Designing a nanobody against Na(+)-translocating NADH-quinone reductase subunit B

The target is Na(+)-translocating NADH-quinone reductase subunit B from an unclassified Marinobacterium, possibly a single domain of it: MKVTIDQLQSQRPKIHELRLKSFECEHYLVQVTTDQGESLVYADNGKPALFRSQLAAKFPFKGLEVARATLEHQSTYNEMIGLDVGSVEPLVVDISLPDADLS

The starting nanobody, numbered sequentially rather than by an antibody scheme, is: DVQLVESGGGSVQAGGSLRLSCAASGKDILVLAMGWFRQAPGKEREGVAAGLFLTDRTYYADSVKGRFTVSLDNAENTVYLQMNSLKPEDTALYYCAALVLRTSSRVRLSDEYYWGQGTQVTVSS

All structures and outcomes here come from computation, and no affinity has been measured.

The first variant puts leucine in place of Ala97 and proline in place of Arg102, both in the nanobody's CDR3. Ala97 only grazes target Met80, and Arg102 has no steady partner. The pair is predicted to improve binding and becomes the current lead. Leu97 packs against target Met80 and Val85, while Pro102 makes no steady contact. Filling a hydrophobic gap is the likely gain, though proline may also help by stiffening the loop.

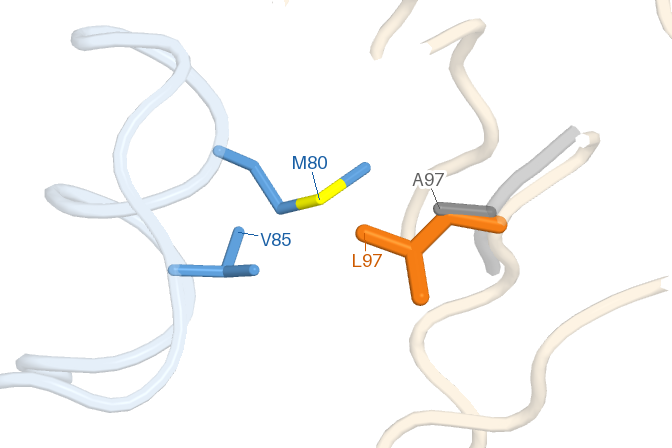
Leucine (orange) in place of Ala97 (gray), with target Met80 and Val85 (blue). The close-ups each come from a single predicted structure, whose polar contacts are dashed; the text goes by what most predictions agree on, which may be fewer bonds.

Next come isoleucine in place of CDR2's Thr55 and leucine in place of CDR3's Thr103. Thr55 hydrogen-bonds to target Glu24 and touches His27; Thr103 has a backbone hydrogen bond to target Leu40 and touches Tyr42. These changes are predicted to improve binding, and both join the current lead. Ile55 trades its hydrogen bond for packing on target Phe23, Glu24 and His27. Leu103 lies against target Leu40 and Tyr42, its backbone now bonded to Met1. Both sites plausibly favor nonpolar surface.

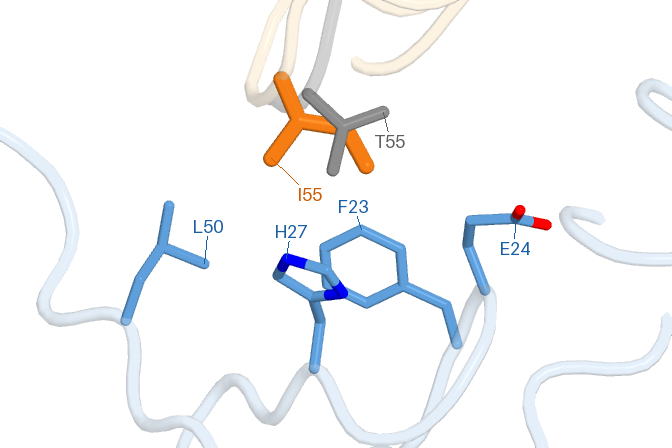
Isoleucine in place of Thr55, with target Phe23, Glu24 and His27.

Glutamine goes in place of both Leu103, which rests on target Leu40 and Tyr42, and CDR2's Arg57, which forms a salt bridge with target Glu24. This is predicted to impair binding, so the current lead stays. Gln57 hardly reaches Glu24, and Gln103 only hydrogen-bonds to Tyr42, probably a poor exchange for a charge pair and hydrophobic packing.

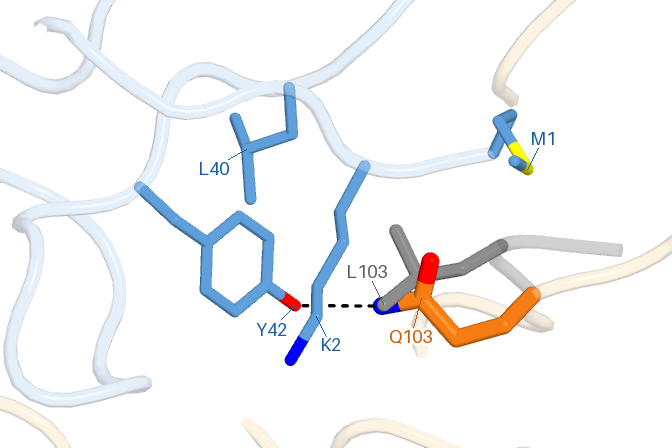
Glutamine in place of Leu103, with target Met1, Leu40 and Tyr42.

Another variant has alanine in place of Leu97, giving up a side chain that touches target Met80 and Val85, and threonine in place of Leu103, beside target Leu40 and Tyr42. Restoring these starting residues is predicted to impair binding. Ala97 barely meets Met80, and Thr103 keeps Tyr42 but holds Leu40 only through the backbone. At least one of the leucines appears to matter.

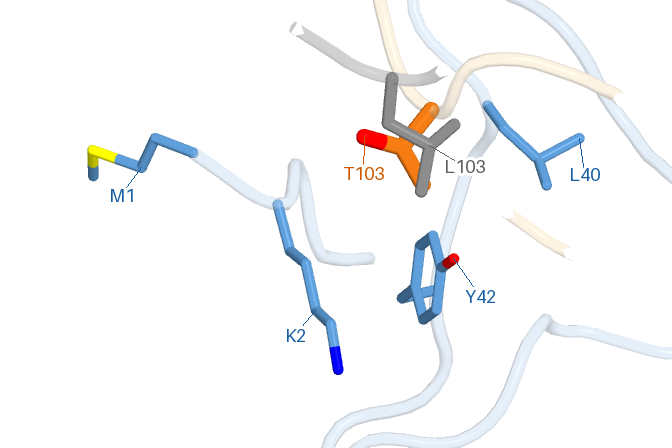
Threonine in place of Leu103, with target Met1, Leu40 and Tyr42.

CDR2's Ala50 sits at the fringe of target Met80 and Leu83. Glutamate in place of Ala50, with lysine in place of Leu103 by target Leu40 and Tyr42, is predicted to impair binding severely. No reliable pose emerges. Both changes bring charge to nonpolar surroundings, where shedding water would be costly.

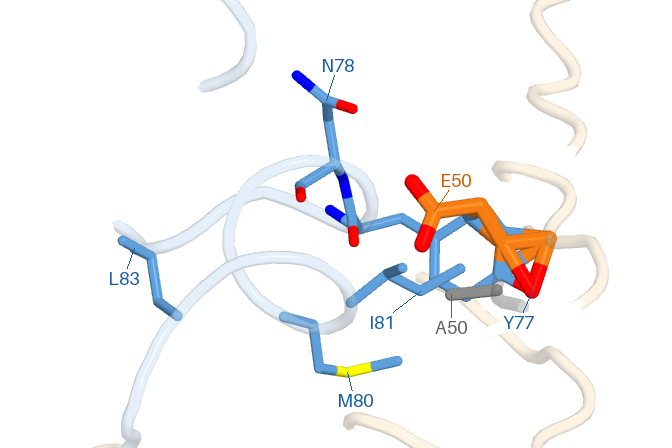
Glutamate in place of Ala50, with target Met80, Ile81 and Leu83.

Histidine in place of Ile55, which touches target Phe23, Glu24 and His27, is paired with glutamine in place of CDR3's Leu109, which lies across target Gln31, Glu38, Ser39 and Leu40. The variant is predicted to impair binding greatly. Its placement is too uncertain to read contacts, but both changes make a packing side chain polar.

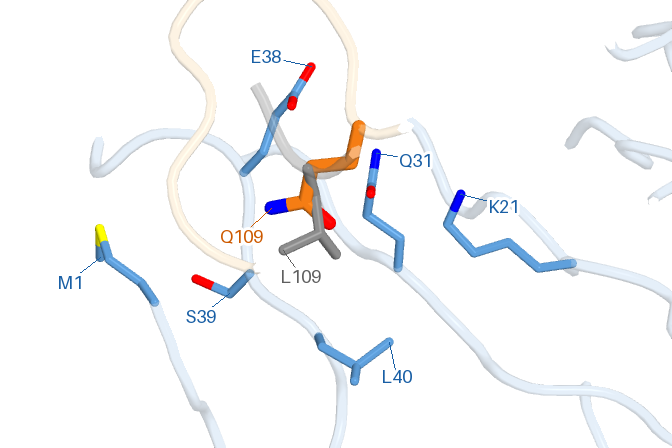
Glutamine in place of Leu109, with target Gln31, Glu38, Ser39 and Leu40.

CDR1's Leu30 rests on target Pro48, and CDR2's Leu54 on target Phe23, Leu29 and Leu50. Tryptophan in place of Leu30 and phenylalanine in place of Leu54 are predicted to impair binding sharply. There is no dependable pose; the rings may be too bulky.

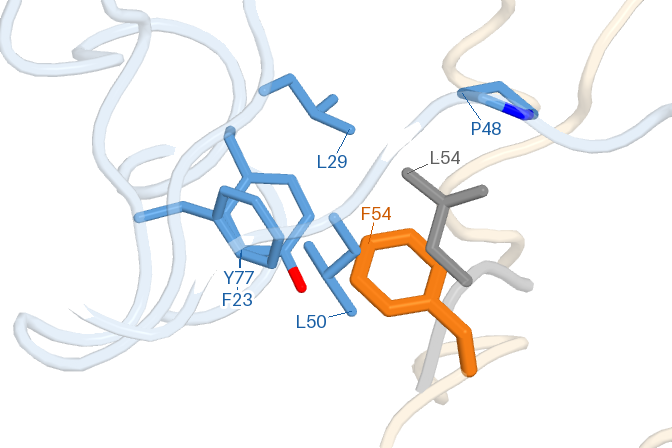
Phenylalanine in place of Leu54, with target Phe23, Leu29 and Leu50.

Threonine in place of Ile55, next to target Phe23, comes with glycine in place of CDR3's Tyr113. That tyrosine packs on target Thr76, Met80 and Val85 and hydrogen-bonds to Glu79 and the Thr76 backbone. Together they are predicted to impair binding heavily. Thr55 regains its bond to target Glu24 but leaves Phe23, and Gly113 has no steady contact. Losing the ring probably costs most, although the changes are not tested separately.

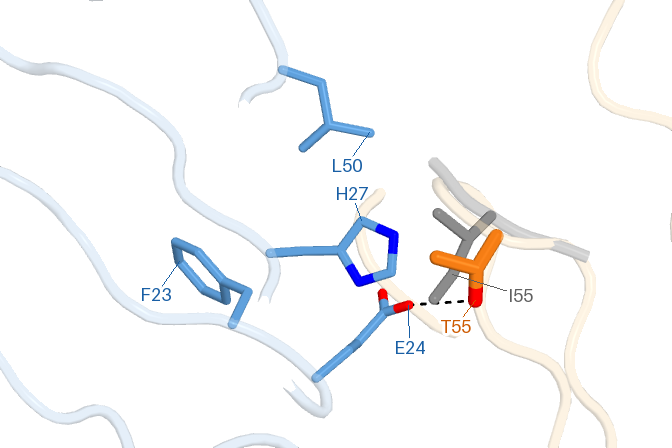
Threonine in place of Ile55, with target Phe23, Glu24 and His27.

The next changes are arginine in place of Leu54, amid target Phe23, Leu29 and Leu50, and isoleucine in place of CDR3's Leu99, against target Thr76, Tyr77 and Met80. They are predicted to impair binding by a wide margin. Arg54 keeps only Phe23, Ile99 loses Tyr77, and the nanobody's Tyr113 loses some of its hold. Charge likely suits the first site poorly, and altered branching may disturb the second.

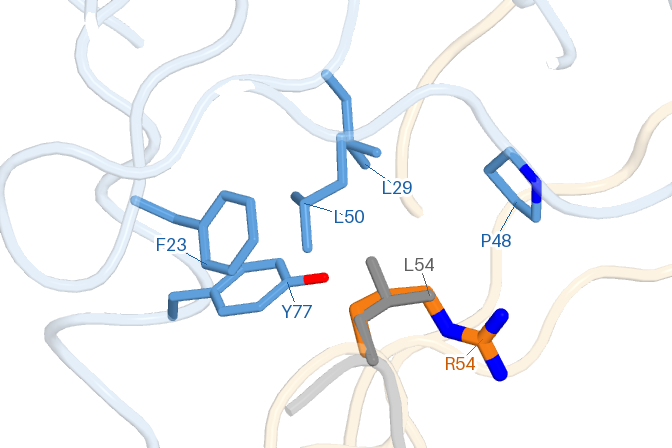
Arginine in place of Leu54, with target Phe23, Leu29 and Leu50.

With histidine in place of Leu30, by target Pro48, and tryptophan in place of Leu54, by target Phe23, Leu29 and Leu50, the variant is predicted to impair binding drastically. No trustworthy pose results. Phenylalanine, arginine and tryptophan are all larger than Leu54, suggesting limited room, though each has a companion change.

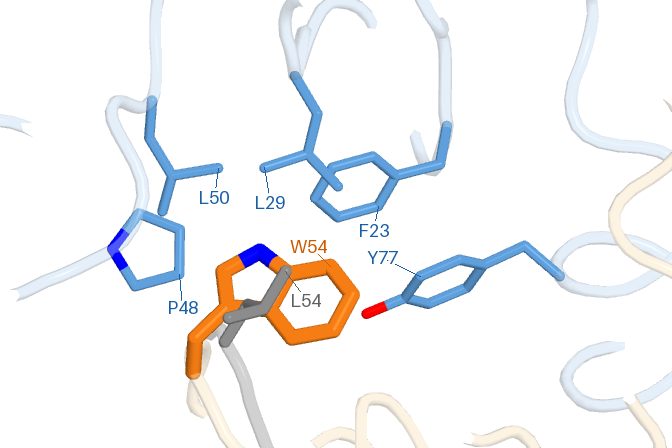
Tryptophan in place of Leu54, laid onto the earlier design's pose, with target Phe23, Leu29 and Leu50.

CDR1's Leu32 packs on target Tyr77 and bonds to it through the backbone, while Tyr113 hydrogen-bonds to target Thr76 and Glu79. Proline in place of Leu32 and phenylalanine in place of Tyr113 are predicted to impair binding. Both still pack, but those hydrogen bonds vanish, a likely cost of proline lacking a backbone NH and phenylalanine a hydroxyl.

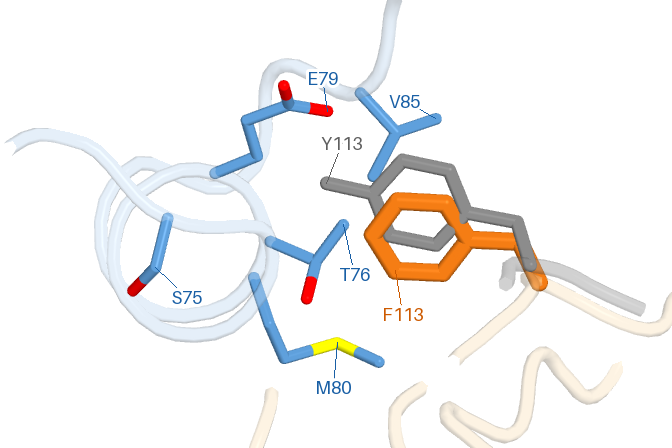
Phenylalanine in place of Tyr113, with target Thr76, Glu79, Met80 and Val85.

Lysine goes in place of CDR2's Leu52, which touches target Glu24, Tyr77 and Ile81, and threonine in place of Leu103, on target Leu40 and Tyr42. The combination is predicted to impair binding strongly. Lys52 gains a salt bridge to Glu24 but loses Ile81, and Thr103 keeps only a backbone bond to target Met1. The new charge pair apparently cannot repay the lost packing.

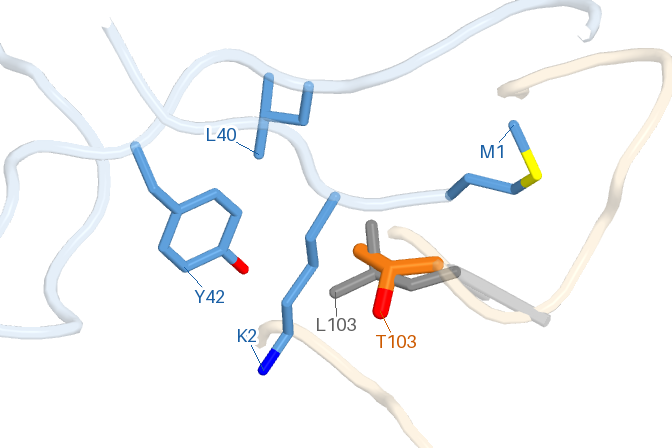
Threonine in place of Leu103, with target Met1, Leu40 and Tyr42.

Serine in place of CDR3's Arg108, which only brushes target Glu38, accompanies alanine in place of Tyr113, the ring over target Thr76, Met80 and Val85. This variant is predicted to impair binding. Ser108 is just as peripheral and Ala113 makes no steady contact, so the missing tyrosine is the likelier cause.

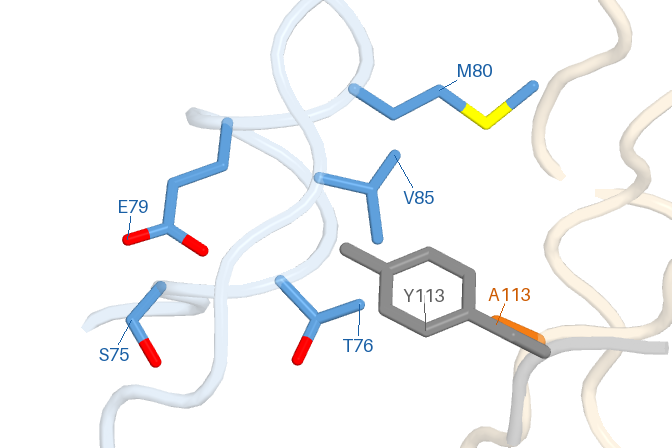
Alanine in place of Tyr113, with target Thr76, Glu79, Met80 and Val85.

CDR2's Tyr59 hydrogen-bonds to target Glu24 and touches Ile81; Leu109 spans target Gln31 and Glu38 through Leu40. Glutamine in place of Tyr59 and asparagine in place of Leu109 are predicted to impair binding. Gln59 reaches target Leu83 but releases Glu24. Asn109 hydrogen-bonds to Gln31 yet leaves Ser39 and Leu40, suggesting that broad packing matters more here.

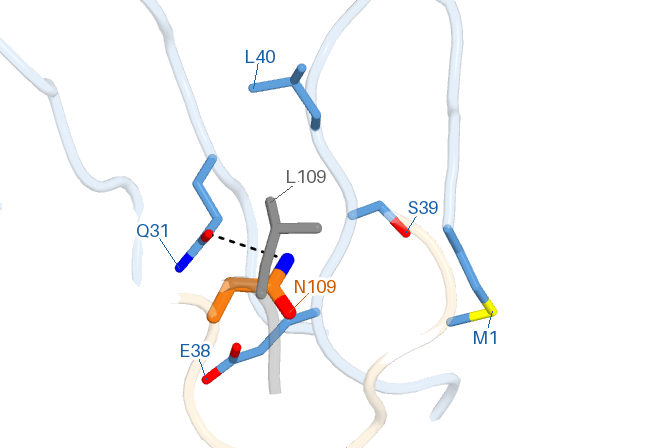
Asparagine in place of Leu109, with target Gln31, Glu38, Ser39 and Leu40.

Lysine in place of Leu52, beside target Tyr77 and Ile81, now joins glycine in place of Tyr113, beside target Thr76, Met80 and Val85. The result is predicted to impair binding substantially. Lys52 again pairs with target Glu24 and loses Ile81, while Gly113 holds nothing steadily, probably weakening the grip on the target's helical region from both loops.

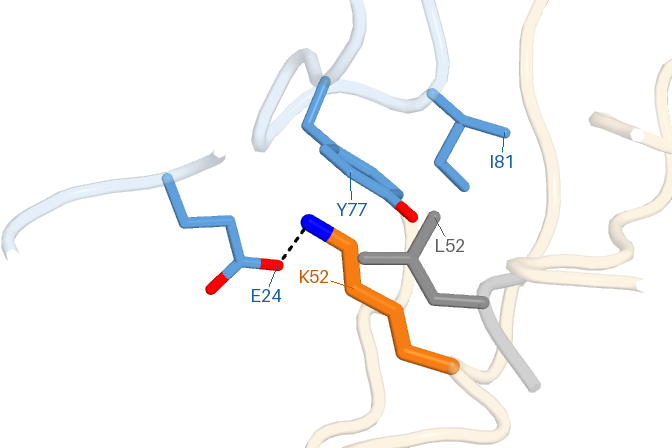
Lysine in place of Leu52, with target Glu24, Tyr77 and Ile81.

In CDR3, Ser105 has a backbone hydrogen bond to target Met1, and Arg108 skims target Glu38. Methionine in place of Ser105 and tyrosine in place of Arg108 are predicted to impair binding. Met105 packs on Met1, Tyr108 packs on Glu38, and the backbone bond shifts to the nanobody's Ser104. These contacts do not explain the decline.

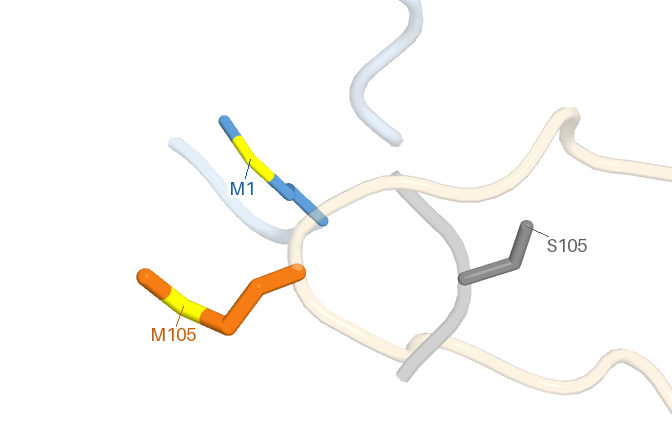
Methionine in place of Ser105, with the old binder laid onto the new pose, beside target Met1.

Leu32 and Leu52 both lean on target Tyr77, and Leu52 also on Glu24 and Ile81. A variant with threonine in place of Leu32 and tyrosine in place of Leu52 is predicted to impair binding. Thr32 loses steady contact, and Tyr52 packs on target Phe23 and Glu24, hydrogen-bonding to the latter. Releasing Tyr77 and Ile81 seems to outweigh those gains.

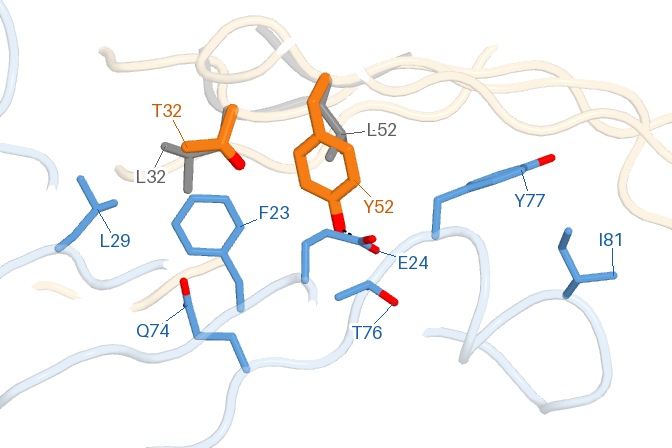
Tyrosine in place of Leu52 and threonine in place of Leu32, with target Phe23, Glu24, Tyr77 and Ile81.

Phenylalanine in place of Tyr59, a hydrogen-bond partner of target Glu24, is combined with histidine in place of Leu109, on target Gln31 and Glu38 through Leu40. These are predicted to impair binding markedly. Phe59 keeps target Ile81 but cannot bond to Glu24, and His109 retains only a backbone bond to Glu38. Its polar ring seems a poor match for leucine's site.

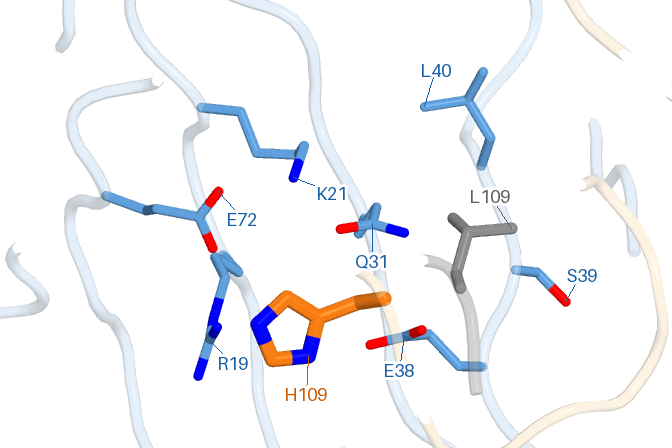
Histidine in place of Leu109, with target Gln31, Glu38, Ser39 and Leu40.

Tyrosine goes in place of Arg57, the salt-bridge partner of target Glu24, and isoleucine in place of Leu97, on target Met80 and Val85. This pairing is predicted to impair binding. Ile97 keeps the same partners and Tyr57 packs on target Glu24 and Ile81, but the salt bridge and the bond from the nanobody's Tyr59 to Glu24 disappear, the likelier explanation.

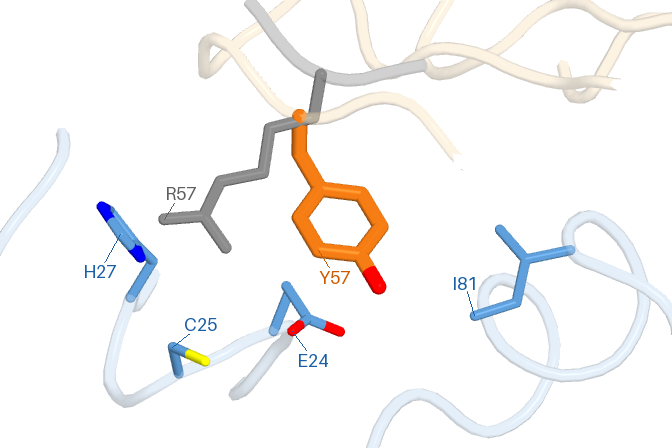
Tyrosine in place of Arg57, with target Glu24 and Ile81.

The best design overall is the second variant, carrying Ile55, Leu97, Pro102 and Leu103. It is predicted to bind far better than the start, with a moderately confident modelled interface. Its sequence is: DVQLVESGGGSVQAGGSLRLSCAASGKDILVLAMGWFRQAPGKEREGVAAGLFLIDRTYYADSVKGRFTVSLDNAENTVYLQMNSLKPEDTALYYCLALVLPLSSRVRLSDEYYWGQGTQVTVSS

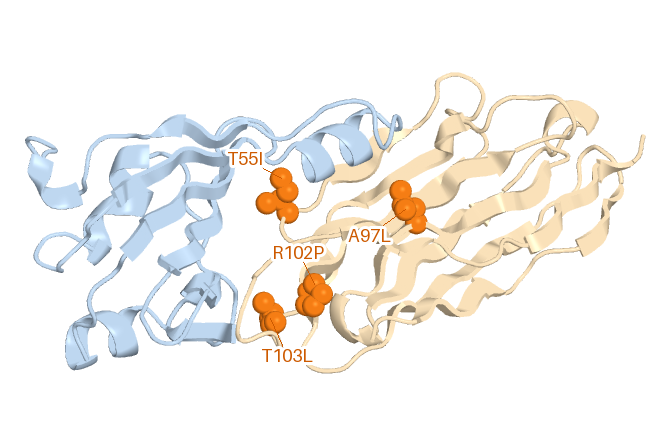
The final complex, target pale blue and nanobody pale orange, with side chains that differ from the start as orange spheres.

Because every variant changes two positions, lessons about single residues remain inferences. The predictions favor mid-sized aliphatic side chains: nanobody leucines 32, 52, 97 and 99 around target Tyr77, Met80, Ile81 and Val85; Leu54 and Ile55 around target Phe23; and Leu103 and Leu109 around target Leu40. They also favor specific polar partners, namely Arg57 and Tyr59 for target Glu24, and Tyr113, whose ring packs while its hydroxyl bonds near target Thr76 and Glu79. They disfavor charged or polar groups at the packing sites, bulky rings at nanobody positions 30 and 54, shrinking Tyr113, and giving up hydrophobic contact for a new salt bridge or hydrogen bond.